# Tuning an antibody Fv against an Anaerobacillus DUF2642 protein

The starting design is an antibody Fv sitting across the strands and loops of a DUF2642 domain-containing protein from Anaerobacillus. Heavy-chain CDR-H1 and CDR-H2 cover a largely hydrophobic patch of target Leu33, Leu43, Tyr45 and Val52. Light-chain CDR-L1 meets target Tyr29 and Asp48, while both chains reach target His50.

Target: MNPLKKLKENSTSVSLELKIPYRGLTSVYGTILDIDEEKHSLLFYTVDFHVVEHFNLKDIDHITAGNQILSFIFVKD

Starting design: VH: QVQLVQSGAEVKKPGSSVKVSCKASGYSFSDFFMNWVRQAPGQGLEWMGRIFPEVDFTDYNGKFKGRVTITADKSTSTAYMELSSLRSEDTAVYYCARDIDLPEDNEYWGQGTLVTVSS VL: DIVMTQTPLSLPVTPGEPASISCRSSKSLLTPNGINLLYWYLQKPGQSPQLLIYQASNRASGVPDRFSGSGSGTDFTLKISRVEAEDVGVYYCAQDLEPPDTFGGGTKVEIK

Here is the predicted structure of the unmutated complex.
């Protein structure tokens, strides 16, 4: 959560690498607008589509910011 | 029909503040970015910032840092842009604009609000 | 900030003739998915800007097919195949890849 908050706070453009395609893409590029820690979800502006969308963290494989990769160790259960 | 209607023209003294309103209708106000763009007389377009009303996310052009505040009132579907510490070079037409939404592929602009800063 | 440079600054045309406007960006406007975040606007005299072209080459709803956009990365072109009297105004390119959104300086198209 802390790395996600820094990306949001800095308005850093990132790619969400998805486990299931979104509108035909397995990678969406844009900006994190909000983080719901209780629901484990992101409110994300998809720059490719000009659409704000909700993504569950369980549906995201990893996040790429430039050369950095942020992998989720969201465990189950 | 999407429509953005802005408040009327204003004449202000240097050092004062102005708050321009933009009332939206015809779409789900909280689900789109609202942008603010200004145009000084005879000049080009300058992006000031934007708001996403659902969560009050704001993003500002650093050139206006500390002087611009963008807000939204979801209950009235109205966005506001406030510019403080006005200078004569802030004389411009101020526009609100809703982002294009693909696949609708439409973008909508308000009619513009002339703000004149003069002593 | 991404700098957008338009040429020419002024473009006098005869109705029925083609027109071409160039826009160059200081940084590539391609997203990782290969989409160019480059937009063209027309501001007719006394009016608000209106979107003509989004993502470099797609016409916005209601825009006549005499308008076309092309280019990729840092070099983009707007073409009007046959200029009509209603096409006069100032044309702007713009990017929204990275905040702040930035506009070119404008190209004034007028009938000579």
């Amino acid at each position: 959560m802390n790395p996600l908050k820094k990306l949001k706070e800095n308005s850093t453009s990132v790619s969400l690498e998805l486990k299931i395609p979104y509108r035909g893409l397995t990678s969406v590029y844009g900006t994190i607008l909000d983080i719901d820690e209780e629901k484990h979800s992101l409110l994300f502006y998809t720059v490719d589509f000009h659409v704000v969308e909700h993504f569950n963290l369980k549906d995201i494989d990893h996040i790429t910011a430039g050369n950095q990769i942020l992998s989720f160790i969201f465990v189950k259960d | 029909q999407v429509q953005l209607v802005q408040s009327g023209a204003e004449v202000k003294k240097p050092g004062s503040s102005v708050k321009v309103s933009c009332k939206a209708s015809g779409y789900s106000f909280s689900d789109f970015f609202m942008n603010w763009v200004r145009q000084a007389p005879g000049q080009g377009l300058e992006w000031m910032g934007r708001i996403f009303p659902e969560v009050d996310f704001t993003d500002y052009n650093g050139k206006f840092k500390g002087r611009v505040t963008i807000t939204a009132d979801k209950s009235t579907s109205t966005a506001y842009m406030e510019l403080s510490s006005l200078r004569s070079e802030d004389t411009a037409v101020y526009y609100c604009a809703r982002d294009i939404d693909l696949p609708e592929d439409n973008e909508y602009w308000g009619q513009g609000t002339l703000v004149t800063v003069s002593s | 900030d991404i700098v957008m440079t338009q040429t020419p600054l002024s473009l006098p045309v005869t109705p029925g003739e083609p027109a071409s406007i160039s826009c160059r960006s200081s940084k590539s406007l391609l997203t990782p998915n290969g989409i160019n975040l480059l937009y063209w606007y027309l501001q007719k005299p006394g009016q608000s800007p209106q979107l003509l072209i989004y993502q470099a080459s797609n016409r916005a709803s209601g825009v006549p097919d005499r308008f076309s956009g092309s280019g990729s990365g840092t070099d983009f072109t707007l073409k009007i195949s046959r200029v009509e009297a209603e096409d006069v105004g100032v044309y702007y390119c713009a990017q929204d890849l990275e905040p702040p959104d930035t506009f070119g300086g404008g190209t004034k198209v007028e009938i000579k």

All structures and binding effects here are model predictions, not experimental findings. Numbering is sequential along each chain, and each step is compared with the working design, the best so far.

## 1. Heavy-chain S30T, light-chain T31S/A60L

These swaps are predicted to stabilize binding and become the working design. Light-chain Ser31 keeps the hydrogen bond to target Asp48 but gives up packing on target Tyr29; the other two positions make no steady contact. Heavy-chain Asp99 gains a hydrogen bond to target His50, and heavy-chain Leu102 a backbone one to target Phe49. Those may explain the gain, though no single swap can claim it.

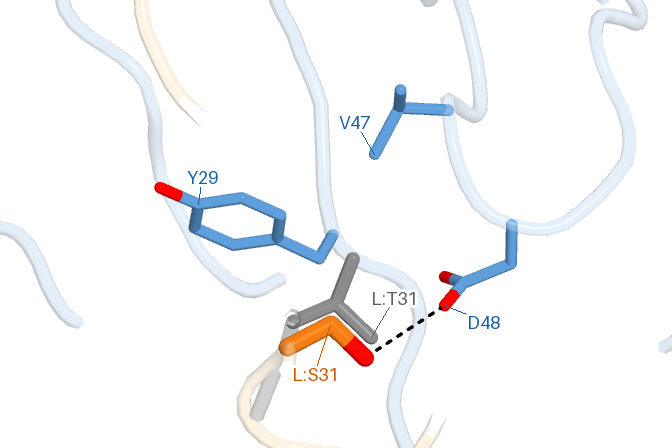
Light-chain T31S near target Tyr29, Val47 and Asp48, with the old side chain gray, the new one orange and the target blue. Each close-up shows one of several predicted models, with close polar atoms joined by dashes; the text counts only contacts that most of the models share.

## 2. Heavy-chain L102I/D105A, light-chain S31T

Versus the working design, this variant is predicted to bind about equally well and is not kept. Heavy-chain Ile102 still packs on target Phe49 and His50, without the backbone hydrogen bond. Light-chain Thr31 recovers the Tyr29 packing, and heavy-chain position 105 stays uninvolved. The small changes may cancel.

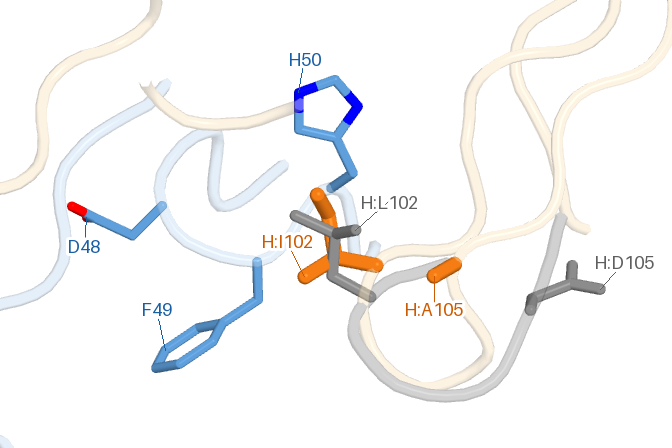
Heavy-chain L102I/D105A with target Asp48, Phe49 and His50.

## 3. Heavy-chain I100Y/L102H

This pair leaves the modelled association essentially unaltered, so the working design stays. Heavy-chain Tyr100 packs on target His50 as isoleucine did, while heavy-chain His102 only brushes target Arg23 and Phe49. This part of CDR-H3 seems tolerant.

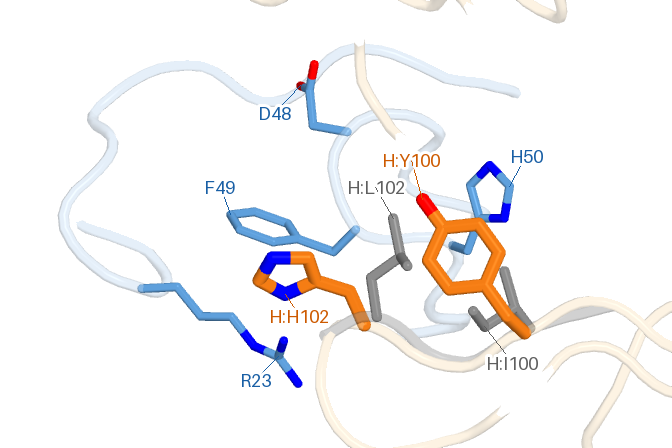
Heavy-chain I100Y/L102H with target Arg23, Asp48, Phe49 and His50.

## 4. Heavy-chain F33V, light-chain P32I

With these swaps, the binder is predicted to hold the target far less firmly. Heavy-chain Val33 retains target Tyr45 but no longer reaches target Leu33. Light-chain Ile32 merely grazes target Tyr29, where proline packed. Either loss of nonpolar contact could be responsible.

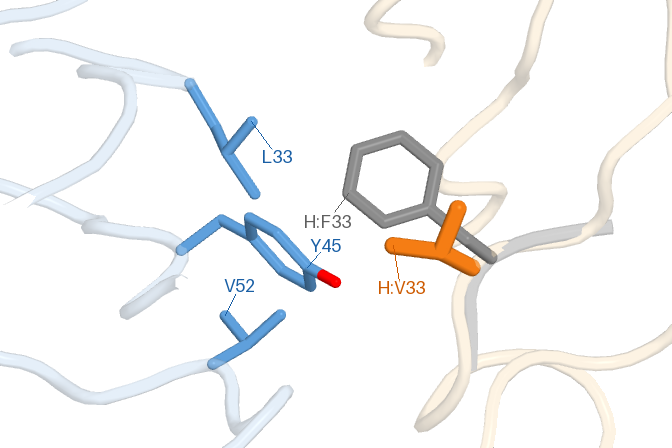
Heavy-chain F33V with target Leu33, Tyr45 and Val52.

## 5. Heavy-chain F52P/F57I

In the model, the binder now appears to bind much less tightly. It has no reliable placement, so new contacts cannot be read. The two phenylalanines covered target Thr31, Leu33, Leu43 and Val52. Removing both rings plausibly strips that cover, and proline may also distort the loop.

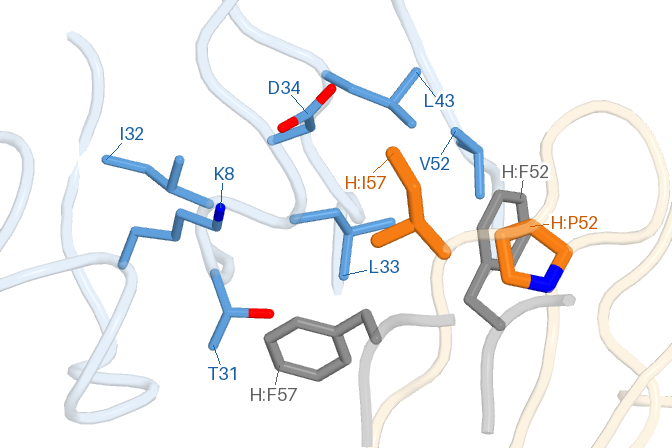
Heavy-chain F52P/F57I with target residues including Thr31, Leu33, Leu43 and Val52.

## 6. Heavy-chain D99L, light-chain N33Y/P99S

The predicted consequence is greatly weakened binding. Heavy-chain Leu99 cannot reproduce aspartate's hydrogen bonds to target Tyr45 and His50. Light-chain Tyr33 packs on target Asp48 but loses asparagine's bonds to it and to the target Ser27 backbone. Light-chain position 99 is marginal either way, so the lost polar anchors are the likelier cause.

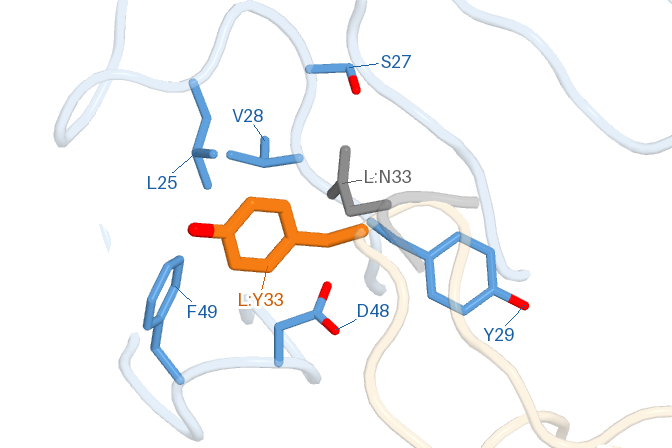
Light-chain N33Y with target residues including Ser27, Tyr29 and Asp48.

## 7. Heavy-chain E54K/L102I, light-chain P32S

This combination is computed to destabilize binding. Heavy-chain Ile102 preserves leucine's contacts, and heavy-chain Lys54 loses only a faint touch on target Leu43. Light-chain Ser32 trades packing on target Tyr29 for a hydrogen bond to target Ser15. That trade, or the charge reversal, may be the cost.

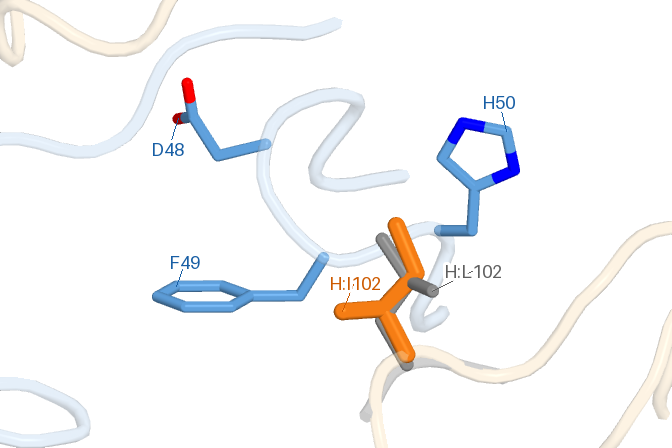
Heavy-chain L102I with target Asp48, Phe49 and His50.

## 8. Heavy-chain L102I, light-chain L37Q

Against the working design, this pair is predicted to bind better, and both swaps carry forward. Light-chain Gln37 still packs on target Val47, and its amide adds a hydrogen bond to target Asp48. Heavy-chain Ile102 keeps its packing but drops the backbone bond to target Phe49. Another donor for the Asp48 carboxylate is the likeliest explanation, although Gln37 is not tested alone.

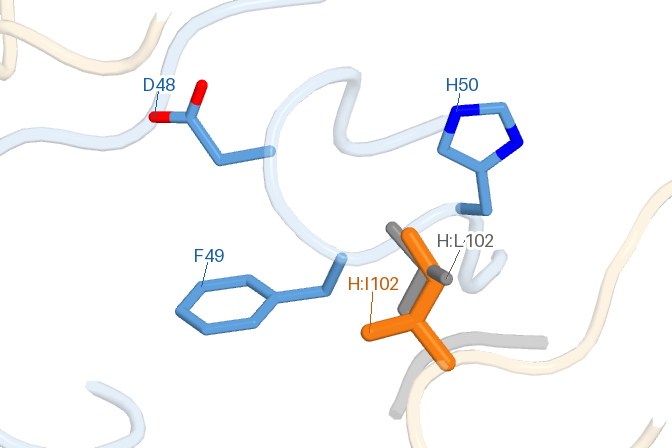
Heavy-chain L102I beside target Asp48, Phe49 and His50.

## 9. Heavy-chain V55Y/T58H

These swaps sharply weaken the modelled association. Heavy-chain Tyr55 gains a hydrogen bond to target His54 but leaves target Asp34, while heavy-chain His58 loses a glancing contact with target Ser11. Nearby, heavy-chain Phe52 comes off target Leu33 and Leu43, suggesting that the bulky tyrosine disrupts CDR-H2 packing.

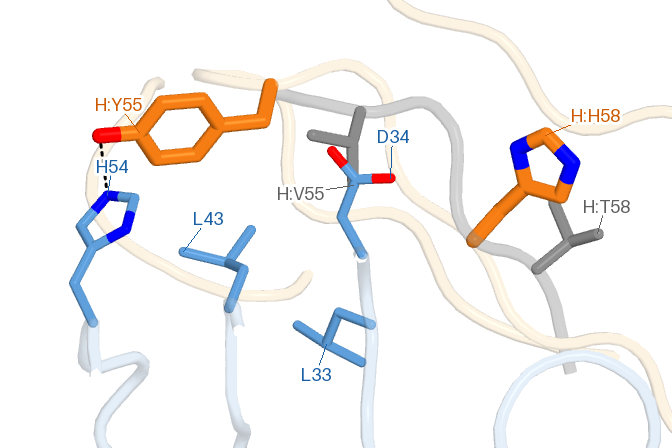
Heavy-chain V55Y/T58H with target Leu33, Asp34, Leu43 and His54.

## 10. Heavy-chain E54I, light-chain L97Y

With this pair, the binder is expected to hold the target less firmly. Light-chain Tyr97 packs on target Tyr29 as leucine did and adds a backbone hydrogen bond to it. Heavy-chain Ile54, like glutamate, only skims target Leu43. The contacts do not explain the decline.

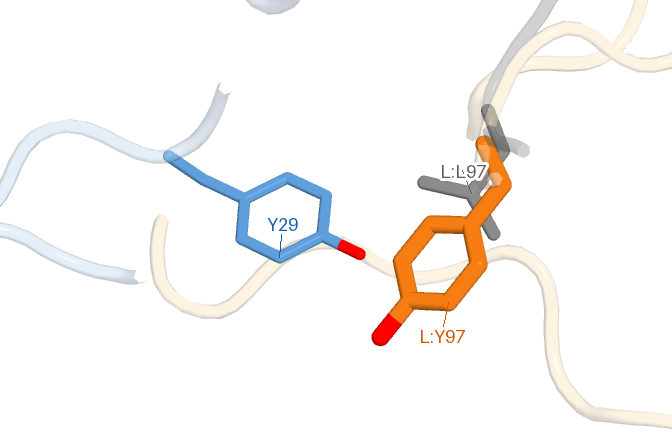
Light-chain L97Y with target Tyr29.

## 11. Light-chain P32Y/Q37T

The modelled binder appears to bind far less tightly. Light-chain Tyr32 spreads over target Ser15, Ser27 and Tyr29, but the shorter Thr37 loses the bond to target Asp48 and scarcely reaches target Val47. Heavy-chain Asp99 also loses its bond to target Tyr45. Broader packing apparently cannot compensate.

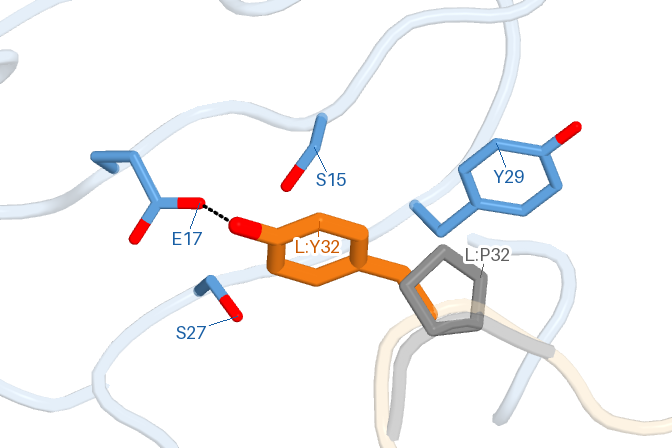
Light-chain P32Y with target Ser15, Glu17, Ser27 and Tyr29.

## 12. Heavy-chain F33W/F52L, light-chain Q37F

The computed result is much weaker binding. Heavy-chain Trp33 keeps phenylalanine's partners, but heavy-chain Leu52 retains only target Val52, losing Leu33 and Leu43. Light-chain Phe37 packs on target Tyr29, Val47 and Asp48 yet cannot hydrogen-bond to the carboxylate. Both losses probably matter, despite a new salt bridge from heavy-chain Asp101 to target Arg23.

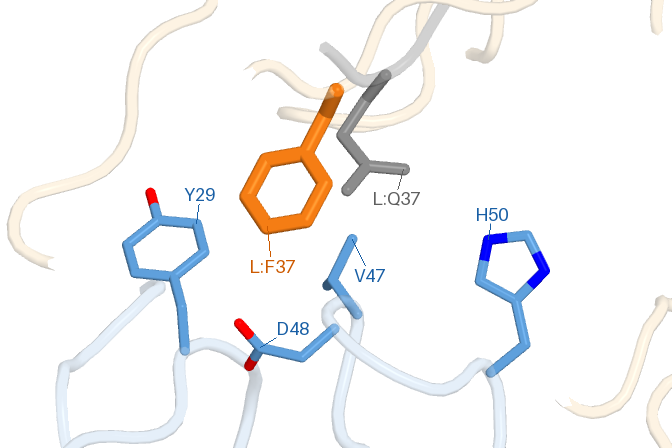
Light-chain Q37F with target Tyr29, Val47, Asp48 and His50.

## 13. Heavy-chain V55Y, light-chain I35V/L97N

This set is predicted to be strongly destabilizing for binding. With Tyr55, heavy-chain Phe52 again loses target Leu33 and Leu43, supporting the crowding explanation from step 9. Light-chain Val35 and Asn97 also loosen the packing on target Asp48 and Tyr29, respectively, so the blame may be shared.

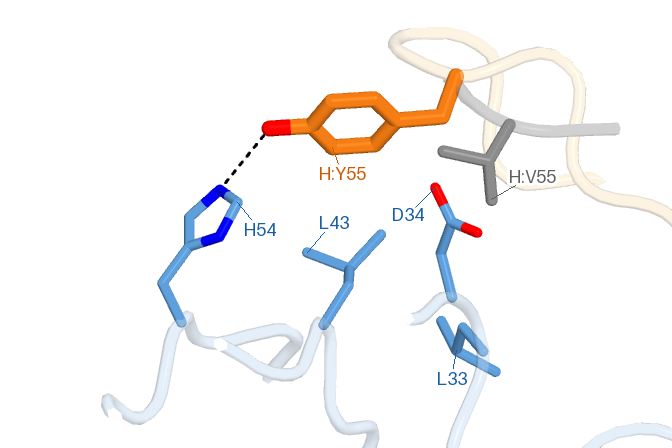
Heavy-chain V55Y with target Leu33, Asp34, Leu43 and His54.

## 14. Heavy-chain N106S, light-chain D101I

This variant is predicted to bind better than the working design and replaces it. Neither position contacts the target steadily, before or after. Light-chain Leu97 gains a backbone hydrogen bond to target Tyr29, while light-chain Asp96 loses its bond to target His50. The effect may be indirect, as the contacts offer no clear reason.

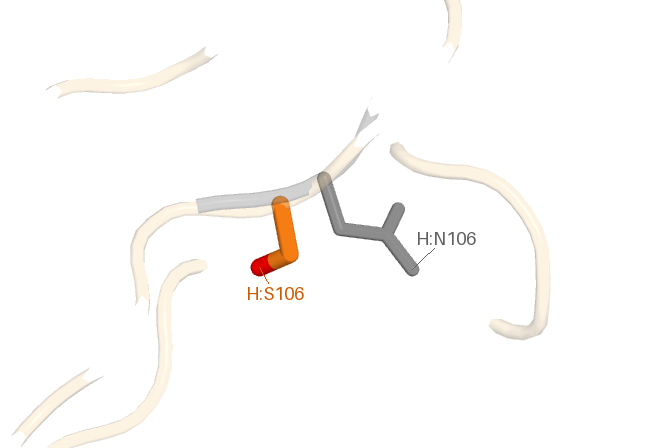
Heavy-chain N106S, with no target residue close enough to draw.

## 15. Heavy-chain I100V, light-chain I35L

The modelled association is about unchanged, and the swaps are not kept. Heavy-chain Val100 still packs on target His50, and light-chain Leu35 on target Asp48. Similar aliphatic side chains seem to do the same jobs.

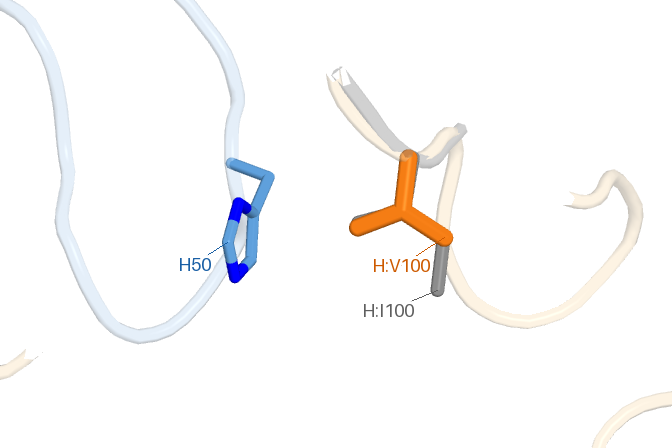
Heavy-chain I100V with target His50.

## 16. Heavy-chain F57W, light-chain N33F

With these swaps, the binder's predicted hold is less firm. Heavy-chain Trp57 keeps target Thr31 and Leu33 and adds Ser11. Light-chain Phe33 packs along target Ser27 to Tyr29 but forfeits the hydrogen bonds to Ser27 and Asp48. As in step 6, a ring seems a poor substitute for that amide.

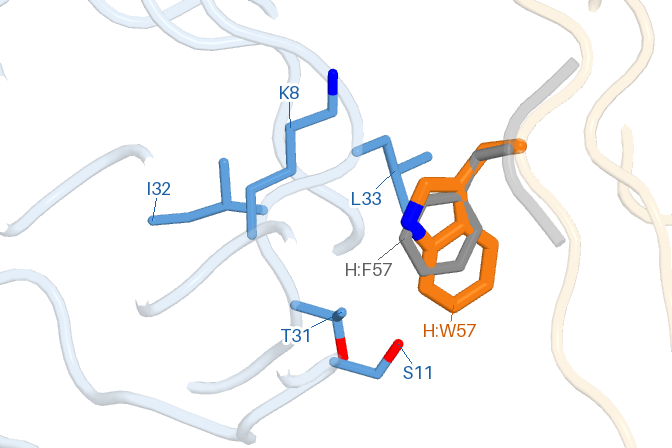
Heavy-chain F57W with target residues including Ser11, Thr31 and Leu33.

## 17. Heavy-chain F52I/D99T, light-chain Y39R

In the prediction, this variant binds much less tightly. Heavy-chain Ile52 reaches only target Val52. Heavy-chain Thr99 loses the bonds to target Tyr45 and His50, and light-chain Arg39 abandons His50 altogether. Hydrophobic and polar anchors go together, so their costs cannot be separated.

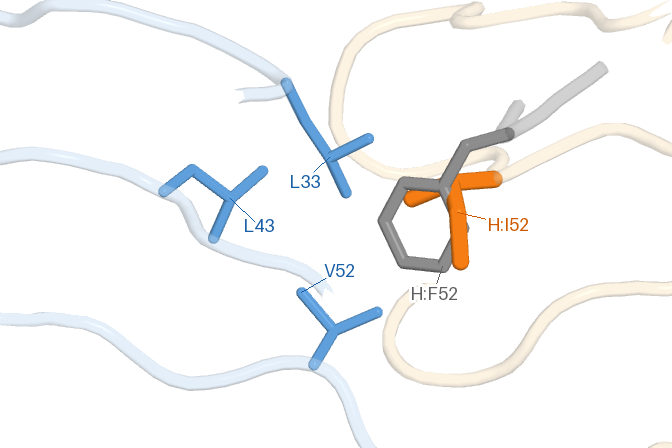
Heavy-chain F52I with target Leu33, Leu43 and Val52.

## 18. Heavy-chain F52M, light-chain Q37F

The predicted consequence is a large loss of binding. Heavy-chain Met52 holds target Leu33 and Val52 but misses Leu43. Light-chain Phe37 again trades the Asp48 hydrogen bond for packing, and heavy-chain Asp99 loses its bond to target His50. The resemblance to step 12 suggests that either or both positions are demanding.

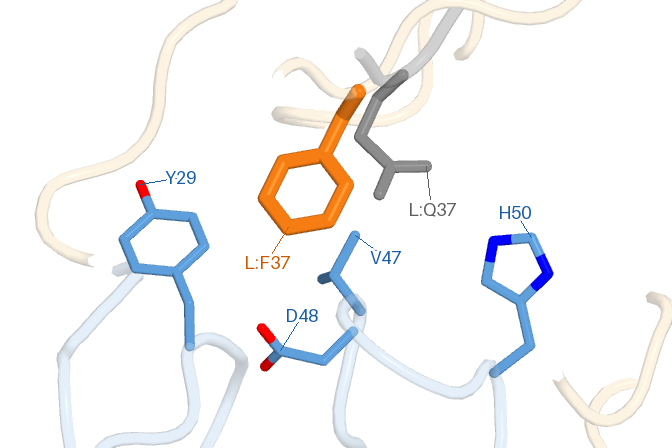
Light-chain Q37F beside target Tyr29, Val47, Asp48 and His50.

## What this target wants

The best design comes from step 14 and is predicted to bind far better than the start, with a confidently modelled interface. It carries heavy-chain S30T/L102I/N106S and light-chain T31S/L37Q/A60L/D101I.

Final design: VH: QVQLVQSGAEVKKPGSSVKVSCKASGYSFTDFFMNWVRQAPGQGLEWMGRIFPEVDFTDYNGKFKGRVTITADKSTSTAYMELSSLRSEDTAVYYCARDIDIPEDSEYWGQGTLVTVSS VL: DIVMTQTPLSLPVTPGEPASISCRSSKSLLSPNGINQLYWYLQKPGQSPQLLIYQASNRLSGVPDRFSGSGSGTDFTLKISRVEAEDVGVYYCAQDLEPPITFGGGTKVEIK

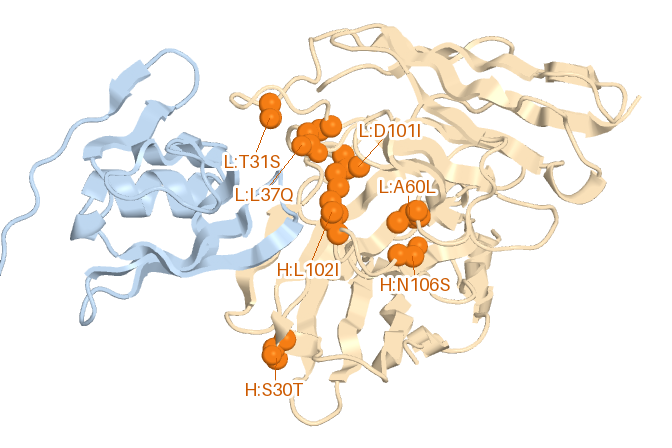
The final complex, with the target pale blue, the binder pale orange and side chains that differ from the start as orange spheres.

The predictions favor aromatic cover over target Leu33, Leu43, Tyr45 and Val52, supplied by heavy-chain Phe33, Phe52 and Phe57 with a compact Val55 alongside. Around target Asp48 they favor hydrogen-bond donors: light-chain Ser31, Asn33 and Gln37. Heavy-chain Asp99 bonds to target Tyr45 and His50, with light-chain Tyr39 also holding His50, while light-chain Pro32 and Leu97 pack on target Tyr29. Heavy-chain positions 100 and 102 look more forgiving.

Since swaps always came in groups, the warnings are inferences. The predictions argue against replacing heavy-chain Phe52 or Asp99, putting tyrosine at heavy-chain 55, replacing light-chain Pro32, or exchanging the amides at light-chain 33 and 37 for rings.